The target is a predicted transcriptional regulator from Bacillales, or possibly one domain of it: MPTLGERIKQLREQNNLTQKKLAEILGFKSVRAAQYIEADQRGLDHLSIIILADYFDVSLDYLVGRSDDPRRH

The starting binder is an antibody Fv, numbered sequentially along each chain: VH: QVHLVQSGAEVKEPGSSVTVSCKASGGTFSNAYYSWVRQAPGQGLEWMGGIFVPGGKVTSAQRFQGRVTFTADESTTTVYMDLSSLRSDDTAVYYCARRDFIISYDEDGPQSQIKESWGQGTLVTVSS VL: EIVMTQSPATLSLSSGERATLSCRASRSVDFRLAWYQQKPGQAPRLLIYDASTRETGFSARFAGSGSGTEFTLTISSLQSEDSAIYYCQQYHNIFRGTFGQGTKVEIK

Predicted starting complex, target first:
Amino acid sequence: MPTLGERIKQLREQNNLTQKKLAEILGFKSVRAAQYIEADQRGLDHLSIIILADYFDVSLDYLVGRSDDPRRH
Amino acid sequence: QVHLVQSGAEVKEPGSSVTVSCKASGGTFSNAYYSWVRQAPGQGLEWMGGIFVPGGKVTSAQRFQGRVTFTADESTTTVYMDLSSLRSDDTAVYYCARRDFIISYDEDGPQSQIKESWGQGTLVTVSS
Amino acid sequence: EIVMTQSPATLSLSSGERATLSCRASRSVDFRLAWYQQKPGQAPRLLIYDASTRETGFSARFAGSGSGTEFTLTISSLQSEDSAIYYCQQYHNIFRGTFGQGTKVEIK
């Protein structure tokens, strides 16, 4: 199962978003924060995880790497 | 505190389009979601959709898909709703609302809060 | 789209009485449920979010409860200023919030 950072990278690329745009979505001032998140070198608070799951329209389990089913129930 | 000021009332012909603006002041655009909600005379609140300004994500209610557009201009801190192909049952007060997602920390870790601001509403009348 | 159904449509009570307003979701929305108060000629005001967290500026007389598909707003001792229409809103997806049809609360 992919990690949180790997899933975020996959979803970002699938949606044609830059790491800078990802940083903007999460309210970070620096693209470096997005780079660290995708590399699993920085965690996310639960609100940021919810924002991403809702932004990409995927289940929380898919996003955090506990399922390979992106569908929301 | 964020304040939302909307454009003035409009009277429109059927088949035309309307743009309602909503200018935000007194805050930042970080993690801000701007939604549009309308209310026909004597009726309840109807969510139309909105825009999450960071990243520009637009969502719309299915019944408005194809005739509503949401945009944001960060340089003027203004969001817009464009509704086309107007008909008489589009007569309503159109509200913009802003929802801020706030994280604060206490002894139990991060806690989320929601703060919300509403514009004054814009009456759009579509002649019958 | 998640459908929100409120009951009753109108609730007429005397000052000091306890009001109980119900909101039902067509699917589970977990705890992602807000209550709004709207007075004539005004924009709605956020009253409660996340099912039970009361917004600053509202009396402790207002209490929200419930989760999943069934939610309740309680006003423990009605005051004249509580006369309004109350709406529930789900935001299971935080970018797609739909409203119930409203409950009008009147003071006799």

The site lies mainly on two helical stretches of the target, one carrying E24 and I25 and the other running from L47 to Y55. In CDR-H2, heavy-chain F52, P54 and K57 together cover target E24, I25 and Y55. In CDR-L3, light-chain N93, I94 and F95 gather around target D54, while heavy-chain I103 in CDR-H3 rests against target L47. All structures here are computer models, and every effect on binding is predicted from them rather than measured.

Is this binder improved by heavy-chain F52D? It appears not; predicted binding becomes far worse. The F52 ring lies against target I25 and Y55, whereas the aspartate variant cannot be placed reliably on the target. A short, charged side chain is costly to take out of water and probably makes a poor cover for this nonpolar patch. The starting design remains the parent sequence, the best so far and the basis for the next round.

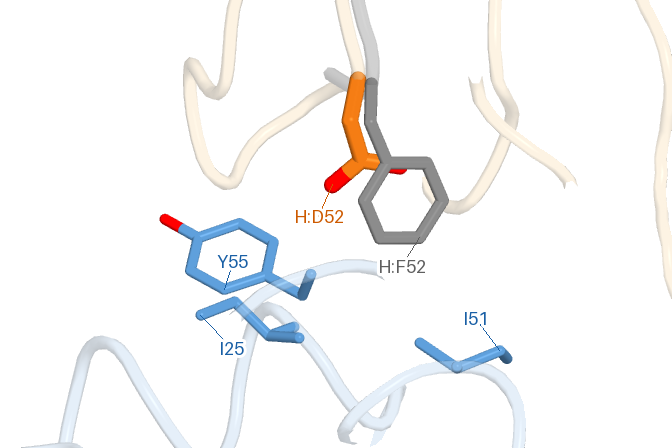
Heavy-chain F52D is laid onto the earlier pose beside target I25, I51 and Y55, with the old side chain gray, the new one orange and target residues blue. These views use one predicted model apiece and draw its polar contacts as dashes; the text follows the consensus of the predictions, so the two can differ.

Is the pair of light-chain changes R32F and N93Y a gain or a loss for binding? A large loss, by prediction. In the parent sequence, R32 in CDR-L1 only grazes target I50, and N93 sits against target D54. No convincing complex emerges with the two aromatic replacements. Bulky rings and the loss of a positive charge may suit the surroundings of an aspartate badly, but the effects cannot be separated, and both changes are dropped.

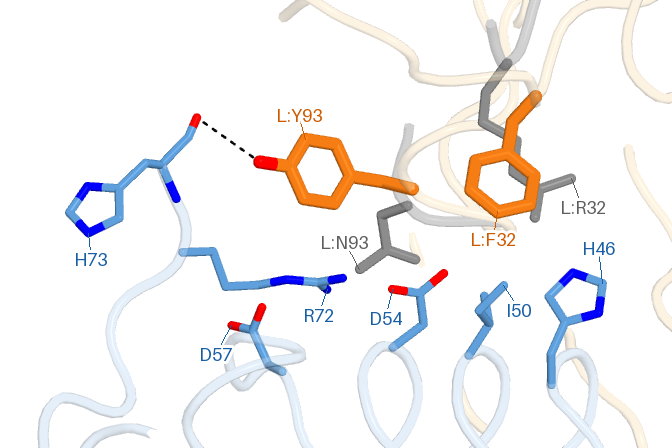
Light-chain R32F and N93Y are shown with target residues including I50, D54 and R72.

Could heavy-chain I103T weaken the interaction with the target? Unlikely here; it is predicted to stay similar. Isoleucine makes a nonpolar contact with target L47, while threonine, with its hydroxyl group, instead forms a hydrogen bond to target D45 in a nearby loop. One interaction seems roughly to pay for the other, and the parent sequence keeps I103.

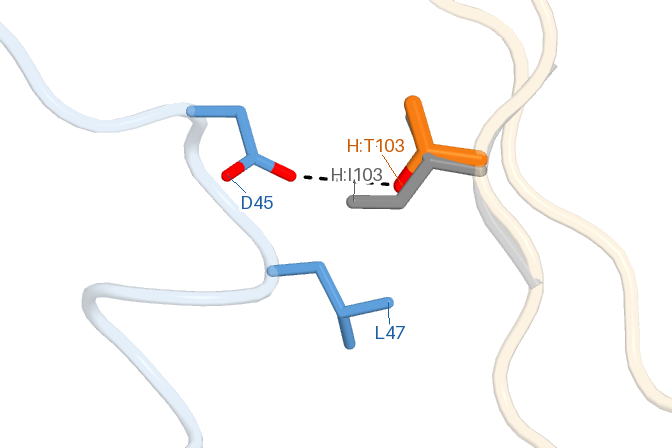
Heavy-chain I103T is shown with target D45 and L47.

Is complex formation favoured or disfavoured by light-chain E55A? Favoured, according to the prediction. Neither glutamate nor alanine at this CDR-L2 position keeps in contact with the target, so the contacts do not explain the gain. Removing a negative charge might ease the approach to a site with several acidic residues, though that is conjecture. E55A joins the parent sequence.

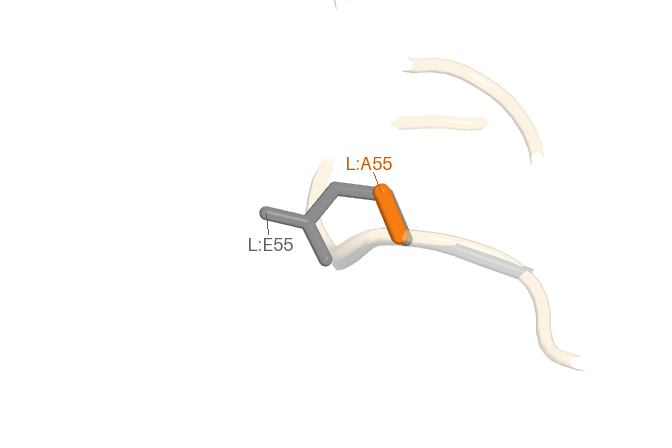
Light-chain E55A is shown with the old binder laid onto the new pose and no target residue near enough to draw.

Do heavy-chain K57D and S112K together improve the binder? It appears not; modelled binding falls sharply. K57 lies along target Y55 and hydrogen-bonds to its backbone, while S112 in CDR-H3 just brushes target L47. The variant has no dependable bound arrangement. Aspartate lacks both the reach of lysine and its ability to donate a hydrogen bond, and it would bring negative charge near target D54. The longer side chain at 112 could also be responsible, and neither change is kept.

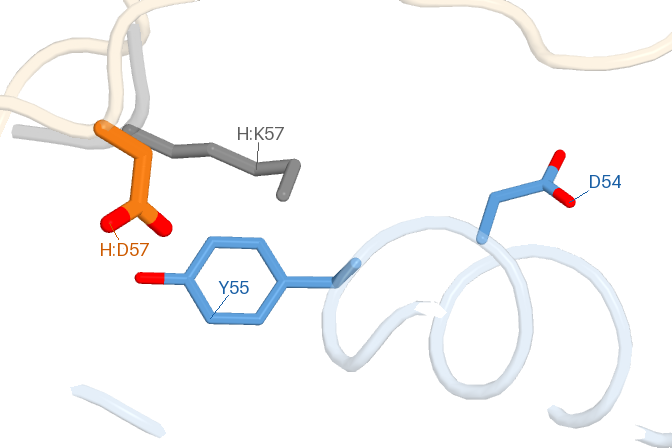
Heavy-chain K57D is laid onto the earlier pose beside target D54 and Y55.

Would you call heavy-chain F52P with P54Y a gain or a loss? Seemingly a severe loss in predicted binding. F52 covers target I25 and Y55, and P54 fits against target E24 and I25; after the changes, the binder's position is uncertain. Moving a proline within CDR-H2 may reshape the loop, besides removing the ring at 52. Both variants lacking that ring fare badly, although this one cannot isolate its role. The parent sequence stands.

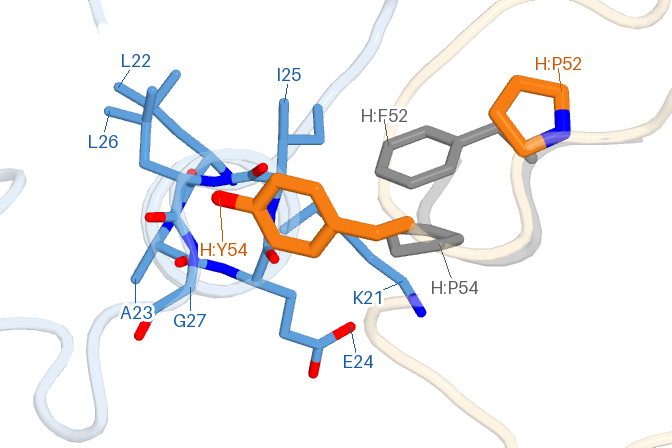
Heavy-chain F52P and P54Y are laid onto the earlier pose beside target K21 through G27.

Could heavy-chain I103T weaken the interaction now that light-chain E55A is present? Yes, this time it is predicted to. Threonine again exchanges contact with target L47 for a hydrogen bond to target D45, but heavy-chain Y105 now loses its own hydrogen bond and packing with D45. New contacts, from heavy-chain F101 to target L47 and from light-chain I94 to target I50, apparently do not compensate. The worth of this change seems to depend on the surrounding sequence, and it is set aside.

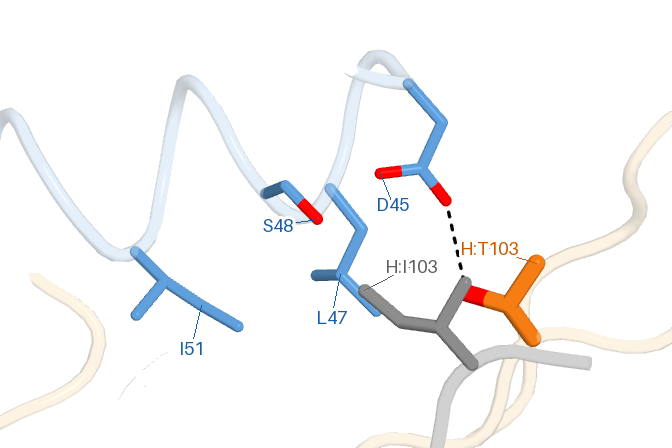
Heavy-chain I103T is shown with target D45, L47, S48 and I51.

Do light-chain R32I and H92L favour or disfavour complex formation? They are predicted to disfavour it strongly. R32 has only a glancing contact with target I50, as H92 in CDR-L3 does with target D54, yet the variant finds no credible fit. Such faint contacts hardly explain the result. As in round two, polar residues near target D54 give way to more hydrophobic ones, which may be the shared problem. Both changes are discarded.

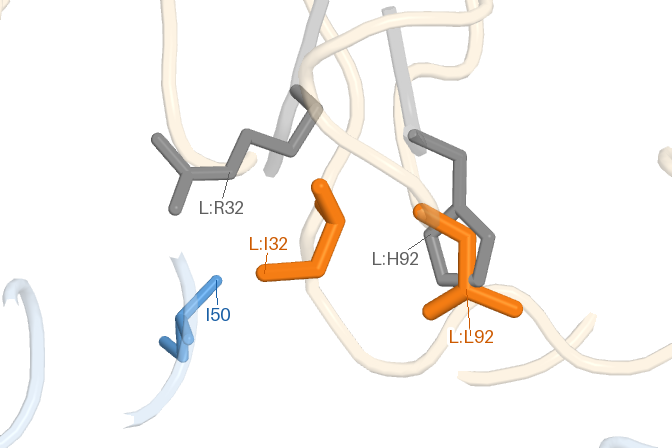
Light-chain R32I and H92L are shown with target I50.

Is the binder improved by light-chain I94T? It appears so; predicted binding strengthens. Isoleucine touches target I51 and D54 and makes a backbone hydrogen bond to D54. Threonine gives up I51 but keeps both interactions with D54 and adds a hydrogen bond from its side chain. Light-chain R32 also gains a salt bridge to D54. Threonine is branched like isoleucine, so it plausibly preserves the fit while offering the carboxylate a polar partner. I94T is carried forward with E55A.

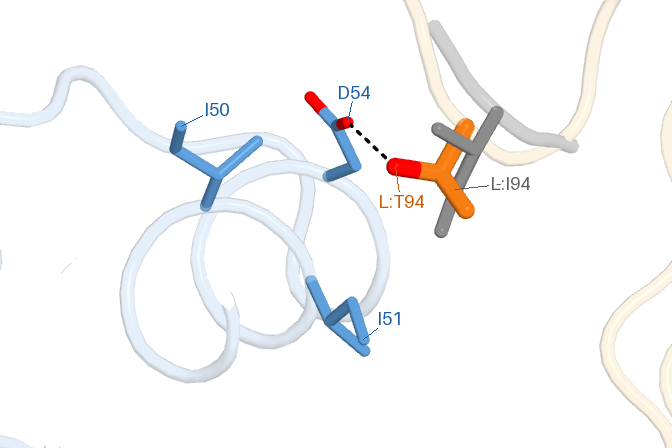
Light-chain I94T is shown with target I50, I51 and D54.

In your view, is heavy-chain N31R a gain or a loss? Seemingly neither; the prediction is a wash. N31 in CDR-H1 scarcely reaches target E24. Arginine extends across target I25, L26, G27 and I51, hydrogen-bonding to target S48 and the backbone of L26, while heavy-chain F101 settles against target L47 and I51. However, heavy-chain P54 loses a backbone hydrogen bond to target Y55, heavy-chain Y105 lets go of target D45, and heavy-chain framework residue E74 approaches the similarly charged target E24. Gains and costs may cancel, and the parent sequence is unchanged.

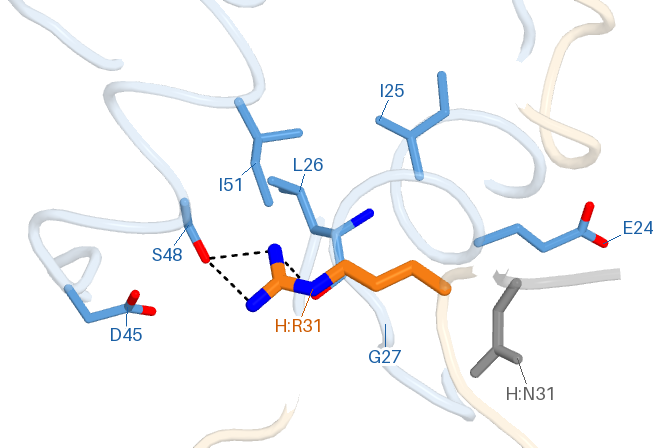
Heavy-chain N31R is shown near target E24 through G27, S48 and I51, with the old binder laid onto the new pose.

Could heavy-chain Y105R with light-chain F95M weaken the interaction? Yes, it is expected to weaken it greatly. Y105 in CDR-H3 rests on target D45 and hydrogen-bonds to it, while F95 lies against target D54 and Y55. With both replaced, no trustworthy complex is obtained. Arginine might seem a natural partner for aspartate, but exchanging two rigid rings for flexible chains may cost too much in fit. Either change could be at fault, and neither is retained.

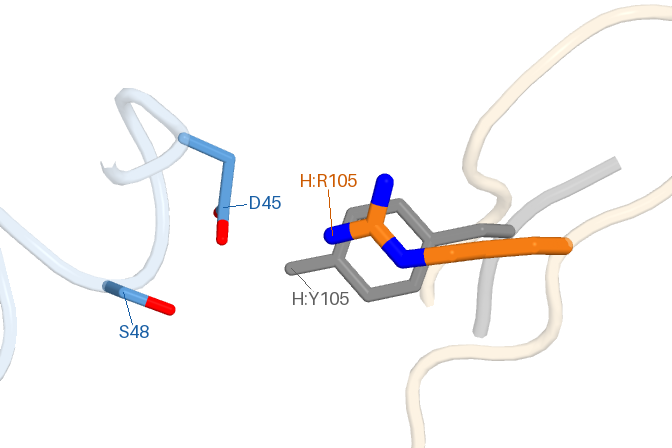
Heavy-chain Y105R is laid onto the earlier pose beside target D45 and S48.

Is complex formation favoured or disfavoured by heavy-chain N31R and I103T together? Favoured, in the models. In place of asparagine's faint contact with target E24, R31 lies on target L26, G27 and I51 and again hydrogen-bonds to S48 and the L26 backbone. T103 leaves target L47 to sit against target D45 and hydrogen-bond to it, and heavy-chain F101 takes up L47. Heavy-chain Y105 loses D45, the backbone hydrogen bond to target Y55 passes from heavy-chain P54 to G55, and heavy-chain E74 again nears target E24.

Neither change helps when tried alone, although I103T alone is tested only on earlier parent sequences. One reading is that R31 already costs Y105 its hold on target D45, so threonine now fills a vacancy. Both changes enter the parent sequence.

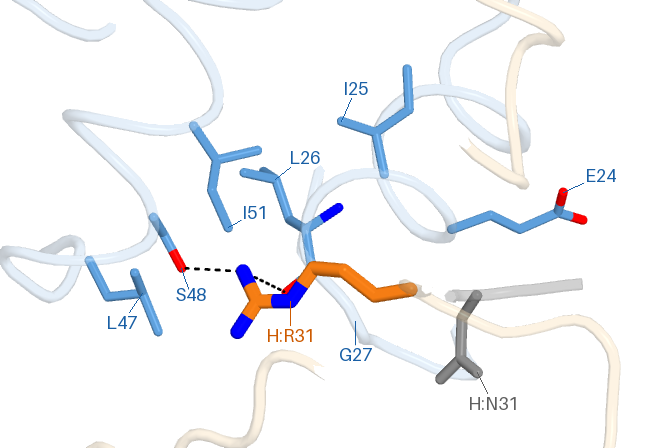
Heavy-chain N31R is shown near target E24 through G27, L47, S48 and I51, with the old binder laid onto the new pose.

Does light-chain F31N improve the binder? It appears not; computed binding stays about the same. This CDR-L1 position has no lasting contact with the target as either phenylalanine or asparagine, which probably explains why such different side chains are tolerated. F31 stays.

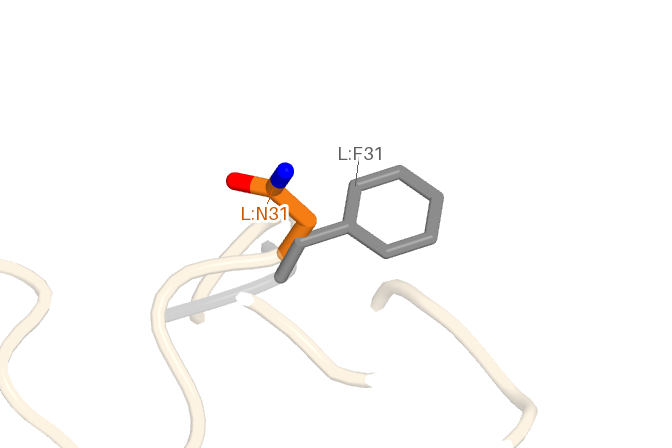
Light-chain F31N is shown with no target residue close enough to draw.

Would you judge heavy-chain G55Q a gain or a loss? A large loss, the prediction suggests. G55 in CDR-H2 makes a backbone hydrogen bond to target Y55. Glutamine loses this bond, although it touches target K21, I25 and Y55 and hydrogen-bonds to target E24, and heavy-chain E74 is no longer close to that acidic residue. The added contacts alone would suggest a gain. Glycine can adopt backbone angles that are difficult for other residues, so glutamine may strain the loop. The parent sequence keeps G55.

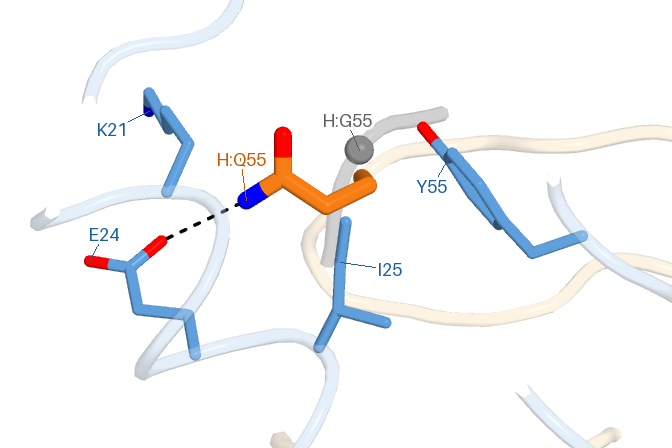
Heavy-chain G55Q is shown with target K21, E24, I25 and Y55.

Could heavy-chain Q113S weaken the interaction? Unlikely; it is expected to remain similar. Although this position belongs to CDR-H3, neither glutamine nor serine engages the target consistently, so shortening the side chain presumably matters little. The change is not adopted.

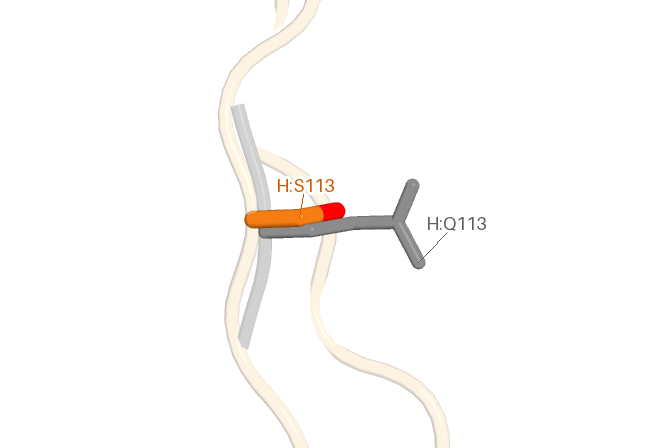
Heavy-chain Q113S is shown with no target residue within drawing range.

The best design overall carries heavy-chain N31R and I103T with light-chain E55A and I94T. Its interface is modelled with confidence, and it is predicted to bind far better than the starting design.

Its sequence is: VH: QVHLVQSGAEVKEPGSSVTVSCKASGGTFSRAYYSWVRQAPGQGLEWMGGIFVPGGKVTSAQRFQGRVTFTADESTTTVYMDLSSLRSDDTAVYYCARRDFITSYDEDGPQSQIKESWGQGTLVTVSS VL: EIVMTQSPATLSLSSGERATLSCRASRSVDFRLAWYQQKPGQAPRLLIYDASTRATGFSARFAGSGSGTEFTLTISSLQSEDSAIYYCQQYHNTFRGTFGQGTKVEIK

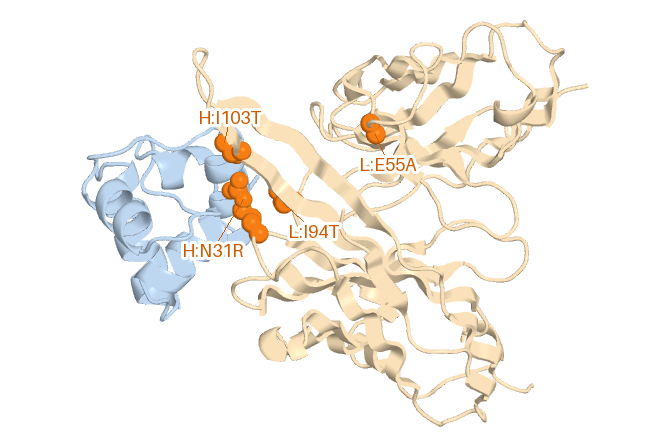
The whole final complex is shown with the target pale blue, the binder pale orange and the side chains that differ from the start as orange spheres.

Against this target, the predictions favour nonpolar and aromatic cover for I25 and Y55, supplied by heavy-chain F52 and P54 and light-chain F95. They also favour keeping glycine at heavy-chain 55 and lysine at heavy-chain 57, both of which hydrogen-bond to target Y55. The evidence is most direct for F52 and G55, since the others are changed only in pairs.

At the target's aspartates, the predictions favour small hydrogen-bond donors: light-chain T94 for D54, supported by the positive charge of light-chain R32, and heavy-chain T103 for D45. T103 helps only alongside the long heavy-chain R31, which reaches target L26 and S48, while heavy-chain F101 covers target L47 and I51. Away from the contacts, alanine is preferred to glutamate at light-chain 55.

The predictions argue against placing a negative charge on the nonpolar patch, replacing the polar light-chain residues around target D54 with hydrophobic ones, or disturbing the glycine and proline pattern of CDR-H2, even when doing so adds contacts.